Side-chain substitutions in a nanobody modelled against a polymorphic toxin immunity protein

The starting design was a 126-residue nanobody (VHH) whose three complementarity-determining regions (CDRs) lay across strands and adjoining loops of its target, immunity protein 10 of a polymorphic toxin system from Undibacterium. All structures and effects described here came from computation, and none was measured by experiment.

Target sequence: MIIQFSASEAAMDTEYETVTTGVTNGEEYLLFQRHEIHGDEDDTGVYIEYQDQCQAGENIVASVSLSRNLLTVILAAPLYQRKEISSFEICLNISDAQFTALRQGLEFTFWDRMDQLLIVE

Starting design: QVQLVESGGGLVQAGDSLRLSCAASGRTSSIVTMAWFRQAPGKEREFVAAIRWFFGIPYYADSVRGRFTISKDNAKNTVNLRMNSLKSEDTAIYYCAALVKYEPADPSDPEEYDYWGQGTQVTVSS

Modelled complex:
Amino acid sequence: MIIQFSASEAAMDTEYETVTTGVTNGEEYLLFQRHEIHGDEDDTGVYIEYQDQCQAGENIVASVSLSRNLLTVILAAPLYQRKEISSFEICLNISDAQFTALRQGLEFTFWDRMDQLLIVE
Amino acid sequence: QVQLVESGGGLVQAGDSLRLSCAASGRTSSIVTMAWFRQAPGKEREFVAAIRWFFGIPYYADSVRGRFTISKDNAKNTVNLRMNSLKSEDTAIYYCAALVKYEPADPSDPEEYDYWGQGTQVTVSS
């Protein structure tokens, strides 16, 4: 199953030892998180969450493709719940500043697996 | 390391509105989700509503959807629960809870939450 929605907001924020990056339309969201300190003992990889903390997983992303107007995410393994979801296609209606934040957050999140992240100019 | 303090409880009439607040202090930057639970006498603690902190996206129990609104105030590290169209069955002690882990979790499950307030009584008379 492919999840599709249009996002009107994107953000990146650094909370205590965690970088969170995501997109939303105010009802639906997709977010990623990564430990702020690369290679730390607590750095367990890439976390992804769709809409609910039950619909999440660690190290289950196969690839992310980001262009100015589209975010595509393909899963290699199922979410904890809603296991039928295999991918996301999210139209981006966001500002240039928000797009920059989204890109920077994804680059930080995938720092040790950049082959899974494609930035399309 | 997170302290939660509820306020705003009281006695109201059926059909009235009431606003609960939960102020968080301490290591609040680690909060992932905040929630309200309630417990009526002789019953188990019941999920009411939760808010995912990052985008402020709410999640509601079916019994309160459309009547209750959860919201956050980042400047005050406060979560609010606006309760409209109150019914006698809404009578309970309302607890604020905070979840601080970035793992798959069921936000409606009280066992997932790391920190709890002491609760505030809401009584709805008919």

Residues were numbered sequentially along each chain, without an antibody numbering scheme, and every substitution was in the binder. In CDR1, Arg27 rested on target Tyr16 and Thr33 hydrogen-bonded to target Gln53. In CDR2, Arg52 formed a salt bridge with target Glu49, Phe54 and Phe55 covered the strands around target Ala11 and Thr20 to Thr24, and Ile57 met target Gly26 and Tyr29. In CDR3, Tyr102 lay against target Thr18 and Gln33, while Ala105 made backbone hydrogen bonds with target Gln53 and Cys54. This design served as the first running best.

In candidate 1, p.Val32Asn, p.Ile57Gln, p.Leu99Glu and p.Tyr102His, when placed in the running best, shifted predicted binding very unfavorably. No reliable pose emerged. Binder Val32 and Leu99 had grazed target Gln53, whereas Ile57 and Tyr102 had been packed against the target. Each replacement was more polar, so the loss of nonpolar surface was a plausible cause, though no single position could be blamed.

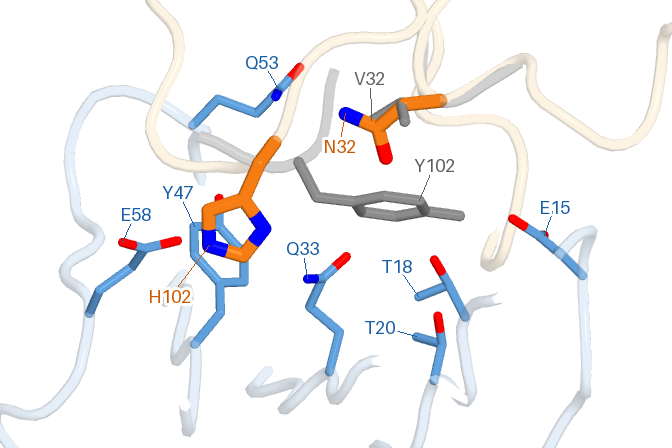
Substitutions p.Tyr102His and p.Val32Asn, laid onto the earlier pose near target Thr18, Gln33 and Gln53, with old side chains gray, new ones orange and target residues blue. Throughout, dashed lines are the polar contacts of just the one model drawn; some don't hold up in repeat predictions, and the text doesn't count them.

The complex with candidate 2, the p.Arg52Asn and p.Ala105Val variant, was predicted to bind more tightly than the running best. Binder Asn52 still touched target Tyr29 but gave up the salt bridge to target Glu49. Binder Val105 kept the backbone bonds of alanine and its packing on target Gln53, while binder Lys101 gained a backbone bond to that glutamine. The branched valine may have steadied CDR3, although its effect was not isolated. Both substitutions were carried forward.

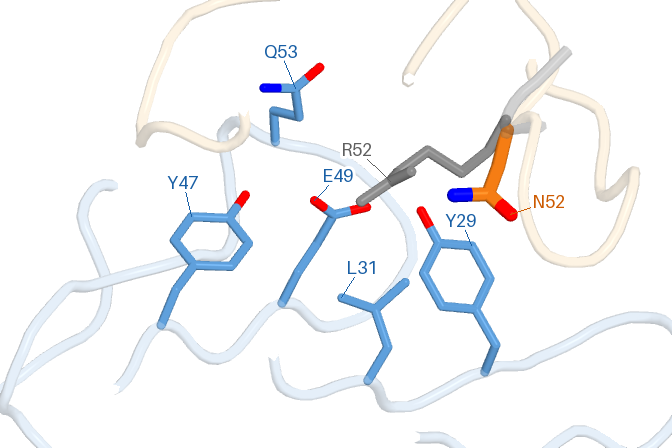
Substitution p.Arg52Asn with target Tyr29, Leu31 and Glu49.

Candidate 3, bearing p.Arg27Val and p.Asn52Arg, was expected to stick to the target better than the running best. Binder Arg27 had by then only brushed target Tyr16, whereas the compact Val27 packed on it and added a backbone hydrogen bond. The restored Arg52 regained the salt bridge to target Glu49 and also reached target Leu31 and Gln33. Both were retained. Since arginine was back, the asparagine had evidently not been needed for an advance over the start.

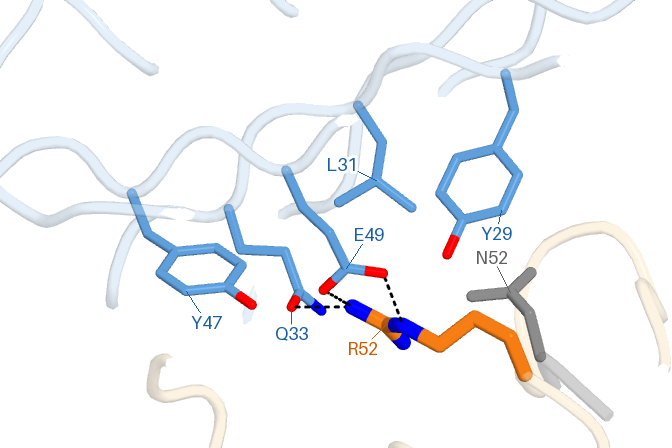
Substitution p.Asn52Arg with target Tyr29, Leu31, Gln33 and Glu49.

In candidate 4, p.Ile57Phe, p.Tyr59Asp, p.Leu99Ile and p.Glu103Arg together shifted modelled binding favorably. The broad ring of Phe57 extended the contact with target Gly26 and Tyr29 to the intervening Glu27 and Glu28, and Ile99 settled against target Gln53. Binder Arg103 kept the existing backbone bond to that glutamine, and its positive charge may have suited this acidic target. Binder Asp59 looked less helpful, losing the tyrosine's hydrogen bonds to target Tyr29 and Gln51 and placing a like charge beside target Asp52. Binder Arg52 switched its salt bridge from target Glu49 to that aspartate. The whole set passed into the running best.

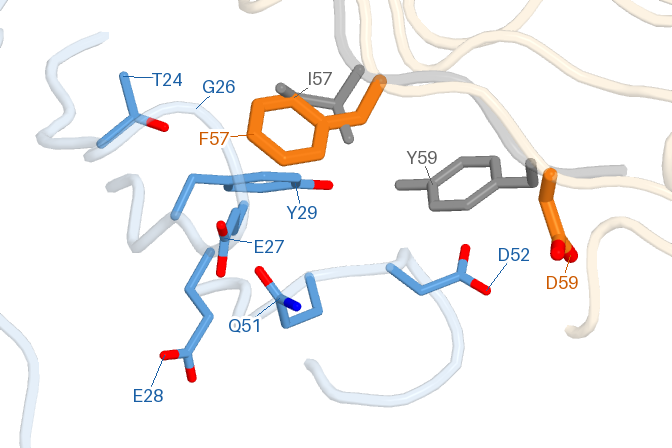
Substitutions p.Ile57Phe and p.Tyr59Asp with target Gly26 to Tyr29, Gln51 and Asp52.

Candidate 5, the p.Ser30Phe, p.Thr33Ser, p.Tyr102His and p.Pro104Lys variant, formed a complex predicted to be much less tight than that of the running best. Binder Phe30 lost the serine's hydrogen bond to the backbone of target Glu15, and Ser33 lost the threonine's bond to target Gln53. The smaller His102 bonded to target Gln33 but left Thr18 and Leu31. Where proline had fitted among target Tyr47, Ala56, Gly57 and Tyr80, binder Lys104 touched only Tyr80. Contacts thus thinned at every changed site.

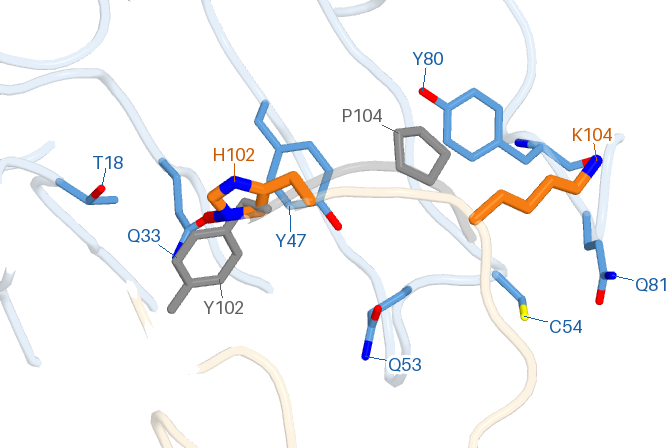
Substitutions p.Tyr102His and p.Pro104Lys with target Thr18, Gln33, Tyr47 and Tyr80.

With p.Val27Trp and p.Arg52Lys, candidate 6 was expected to stick about as well as the running best. Tryptophan packed on target Tyr16 as valine had, and lysine preserved both the salt bridge to target Asp52 and the bond to the target Gln51 backbone. Both replacements apparently did the same work as their predecessors, and neither was adopted.

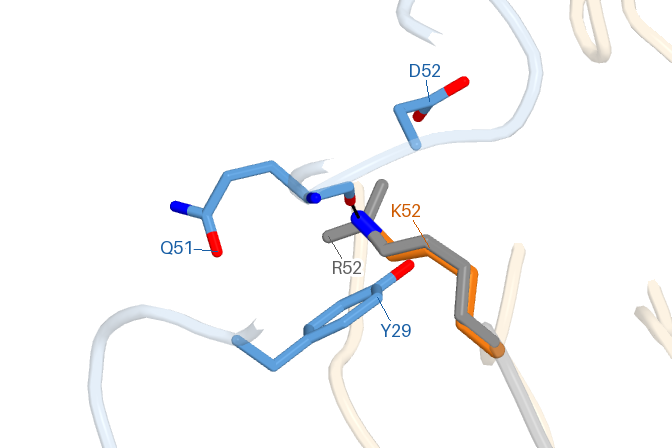
Substitution p.Arg52Lys with target Tyr29, Gln51 and Asp52.

Placing p.Ser29Thr, p.Arg52Ile, p.Phe54Leu and p.Tyr102Trp in the running best, as candidate 7, shifted predicted binding very unfavorably. The complex could not be modelled with confidence. Binder Ser29 had been peripheral, but isoleucine could not form the salt bridge of Arg52, and leucine removed a ring that had covered target Ala11, Asp13, Thr20 and Leu31. Tryptophan may also have been too bulky for the site of binder Tyr102.

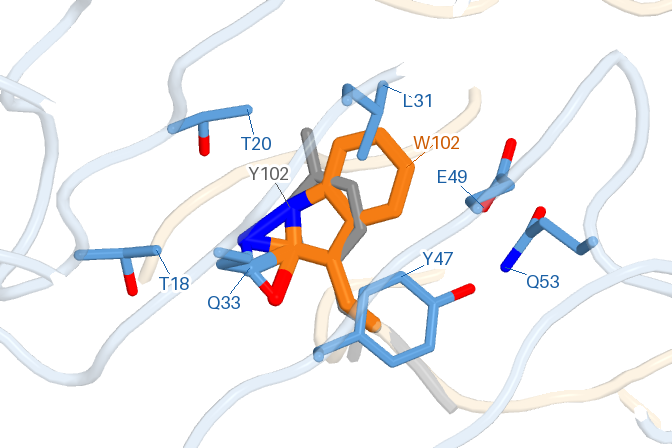
Substitution p.Tyr102Trp with target Thr18, Leu31, Gln33 and Tyr47.

The complex with candidate 8, carrying p.Phe55Ile and p.Val105Ile, was computed to bind far less tightly than the running best. Binder Ile55 still reached target Thr24 and Tyr29 but no longer Gly22 or Val23, whereas Ile105 reproduced the contacts of valine. The ring was therefore the likelier loss, since a flat side chain can lie close over the backbone exposed at a glycine.

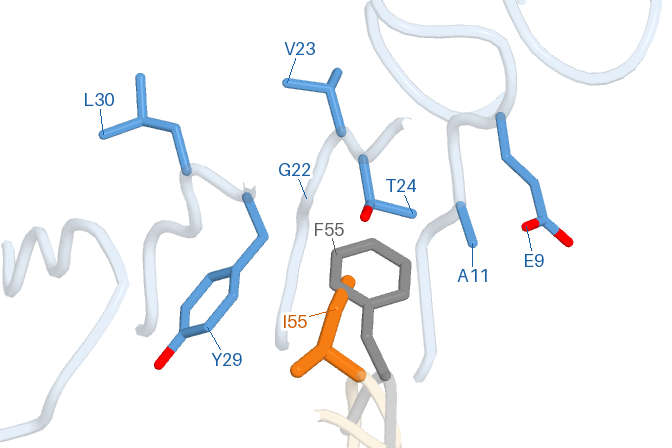
Substitution p.Phe55Ile with target Gly22, Val23, Thr24 and Tyr29.

Candidate 9, bearing p.Thr33Ser, p.Tyr102Asp, p.Arg103Met and p.Val105Pro, was predicted to stick far worse than the running best. It yielded no dependable pose. Binder positions 33, 103 and 105 had all hydrogen-bonded to target Gln53, and proline lacks the amide hydrogen that backbone pairing often uses. Aspartate also replaced a well-packed ring with a short, negative side chain. Either change could have disturbed CDR3.

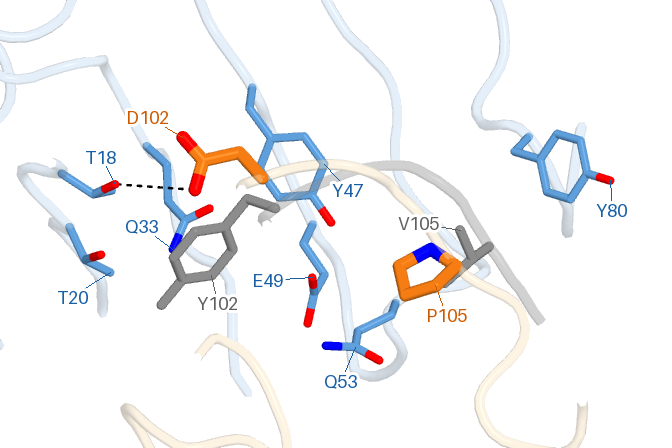
Substitutions p.Tyr102Asp and p.Val105Pro with target Gln33, Tyr47, Glu49 and Gln53.

In candidate 10, p.Phe57His and p.Tyr102Glu moved modelled binding sharply in the unfavorable direction. Binder His57 hydrogen-bonded to target Gln51 and the Glu27 backbone but stopped packing on target Gly26 to Glu28. Binder Glu102 bonded to target Gln33 but withdrew from Thr18 and Leu31. The new polar bonds apparently did not repay the lost packing, perhaps because such groups must first shed water.

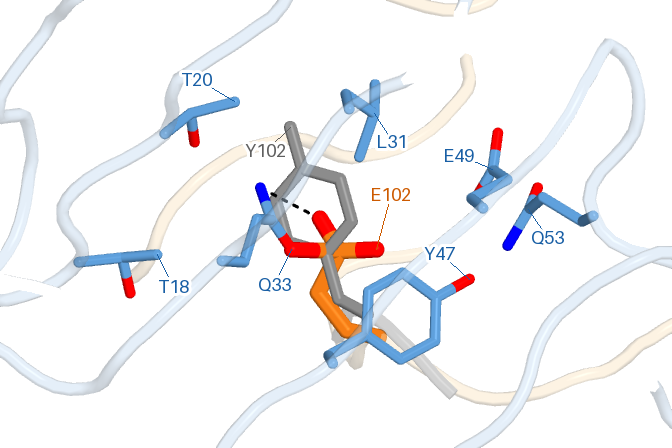
Substitution p.Tyr102Glu with target Thr18, Leu31, Gln33 and Tyr47.

Candidate 11, the p.Phe57Tyr and p.Tyr102Phe variant, gave a complex expected to be less tight than that of the running best. The pair added a hydroxyl to one ring and removed it from another. Binder Tyr57 bonded to the backbone of target Glu27 but left Gly26 and Glu28, while binder Phe102 exchanged target Leu31 for Arg34. Binder Ser30 also lost its bond to target Glu15, suggesting that the interface had shifted.

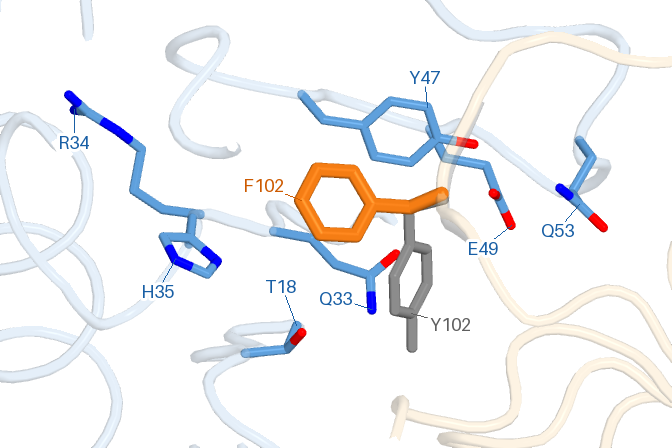
Substitution p.Tyr102Phe with target Thr18, Gln33, Arg34 and Tyr47.

The binder bearing p.Tyr102His and p.Asp106Gly, candidate 12, was predicted to stick much worse than the running best. Histidine hydrogen-bonded to target Gln33 and Tyr47 but again failed to cover Thr18 and Leu31, and binder Thr33 lost its bond to target Gln53. Binder position 106 had little contact before or after, which pointed toward the histidine, although glycine could also have loosened the loop.

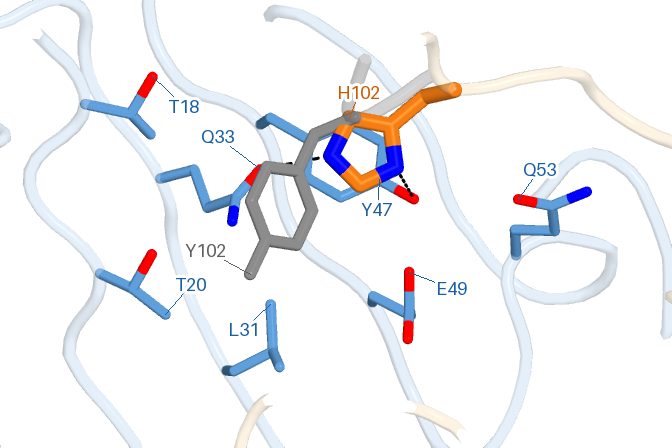
Substitution p.Tyr102His with target Thr18, Leu31, Gln33 and Tyr47.

In candidate 13, p.Phe55Gly, p.Phe57His, p.Arg103Glu and p.Pro107Tyr shifted computed binding very unfavorably. No credible pose was obtained. The variant lacked both phenylalanines that had flanked target Tyr29, returned a negative charge to CDR3 and replaced the proline that had rested on target Asp52. The depleted CDR2 surface was a reasonable, unproven explanation.

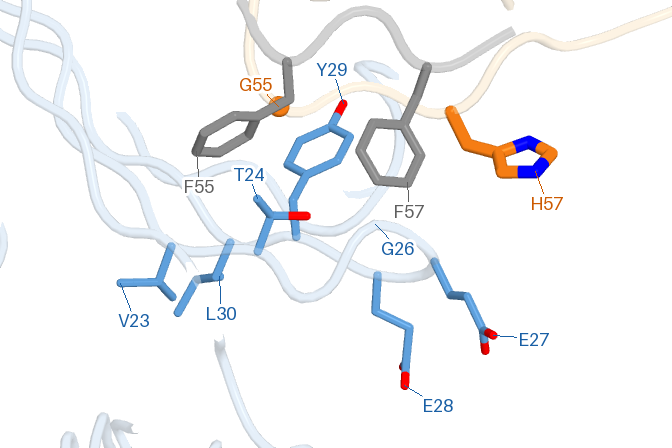
Substitutions p.Phe55Gly and p.Phe57His, laid onto the earlier pose near target Val23, Thr24 and Gly26 to Tyr29.

The complex with candidate 14, the p.Thr28Ile and p.Phe57Trp variant, was predicted to bind far less tightly than the running best. Binder Ile28 gave up a marginal contact with target Tyr16, and Trp57 covered the same target residues as phenylalanine, so the local contacts did not explain the large decline. Elsewhere, binder Ser30 and Val32 parted from target Glu15 and Gln53, respectively, hinting that CDR1 had moved.

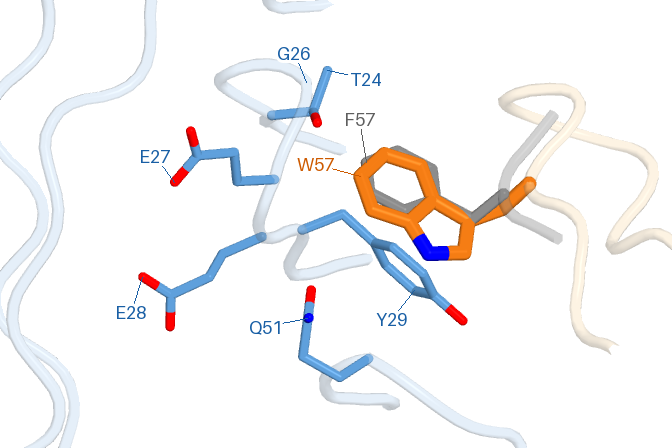
Substitution p.Phe57Trp with target Gly26, Glu27, Glu28 and Tyr29.

Candidate 15, bearing p.Arg52Tyr and p.Ile99Trp, was expected to stick far worse than the running best. Binder Tyr52 touched target Asp52 without a salt bridge and left target Tyr29 and Gln51. Binder Trp99 added a hydrogen bond to target Gln53, but Lys101 lost its own, and binder Pro104 and Pro107 lost packing. The large indole may have displaced CDR3.

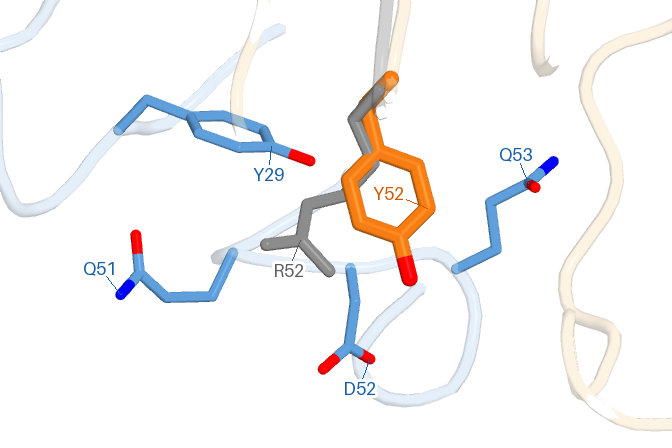
Substitution p.Arg52Tyr with target Tyr29, Gln51 and Asp52.

In candidate 16, p.Ser30Asn, p.Arg52Tyr, p.Phe57Leu and p.Tyr102Phe left predicted binding about where it was. Binder Asn30 traded the bond to target Glu15 for one to Thr18, and binder Tyr52 packed on target Tyr29 and Asp52. Binder Leu57 retained most of the phenylalanine's contacts, while Phe102 kept all of the tyrosine's and added target Thr20. Neither the salt bridge nor the hydroxyl at binder position 102 thus seemed indispensable, although gains may have masked losses. The running best was kept.

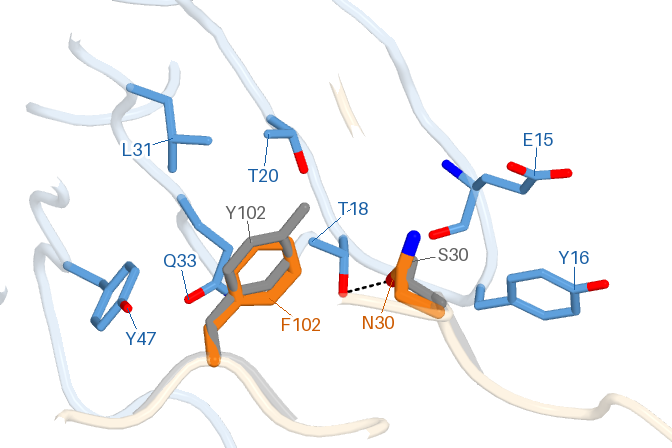
Substitutions p.Tyr102Phe and p.Ser30Asn with target Glu15, Tyr16, Thr18, Thr20 and Leu31.

Candidate 17, the p.Phe55Gly and p.Tyr102Phe variant, formed a complex computed to be much less tight than that of the running best. Glycine made no lasting contact where the ring had covered target Gly22 to Thr24 and Tyr29, and binder Phe102 slid from target Leu31 toward Arg34. Because Phe102 had been tolerated in candidate 16, removal of binder Phe55 was the more probable cause.

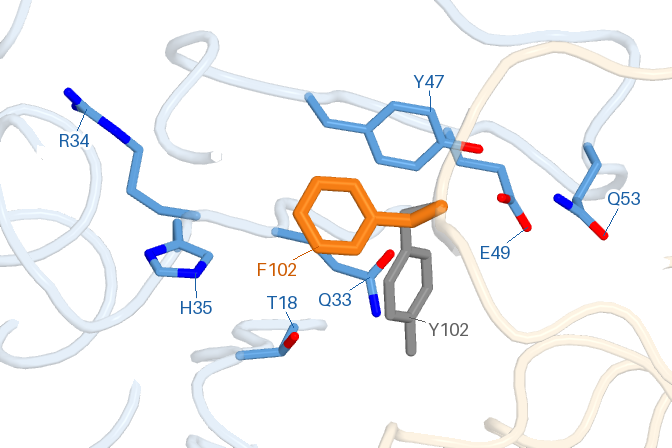
Substitution p.Tyr102Phe with target Thr18, Gln33, Arg34 and Tyr47.

Candidate 4 was therefore the best design overall, with a confidently modelled interface and far better predicted binding than the start. It carried p.Arg27Val, p.Ile57Phe, p.Tyr59Asp, p.Leu99Ile, p.Glu103Arg and p.Ala105Val.

Final design: QVQLVESGGGLVQAGDSLRLSCAASGVTSSIVTMAWFRQAPGKEREFVAAIRWFFGFPDYADSVRGRFTISKDNAKNTVNLRMNSLKSEDTAIYYCAAIVKYRPVDPSDPEEYDYWGQGTQVTVSS

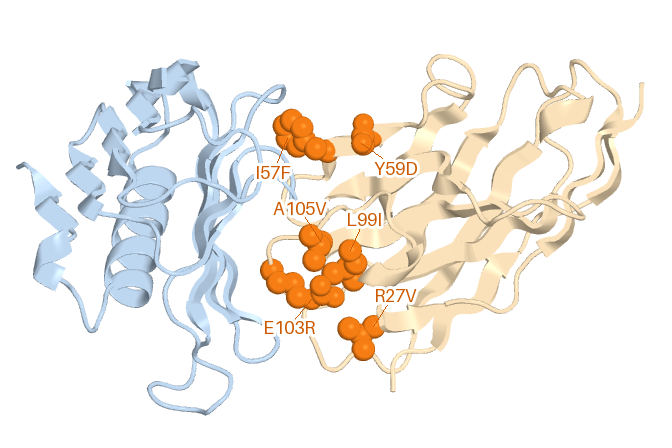
The final complex, with the target pale blue, the binder pale orange and side chains differing from the start shown as orange spheres.

Although substitutions were only examined in combination, the predictions favored broad nonpolar packing over this acidic target. That meant phenylalanine at binder positions 54 and 55, over target Ala11, Thr20 to Thr24 and Leu31, with firmer evidence for 55. Binder position 57 suited phenylalanine, or possibly leucine, against the target Gly26 to Tyr29 turn, and position 102 suited tyrosine, or sometimes phenylalanine, across target Thr18, Leu31, Gln33 and Tyr47. Around target Gln53, the models favored binder Thr33, Ile99 and Pro104, with backbone bonds from positions 101, 103 and 105. Binder position 52 accepted arginine or lysine near target Asp52, though charge was not essential, and position 27 accepted valine or tryptophan on target Tyr16. The predictions argued against shrinking binder Phe55, putting histidine or an acid at 102, polar replacements at 57, tryptophan at 57, 99 or 102, and proline at 105.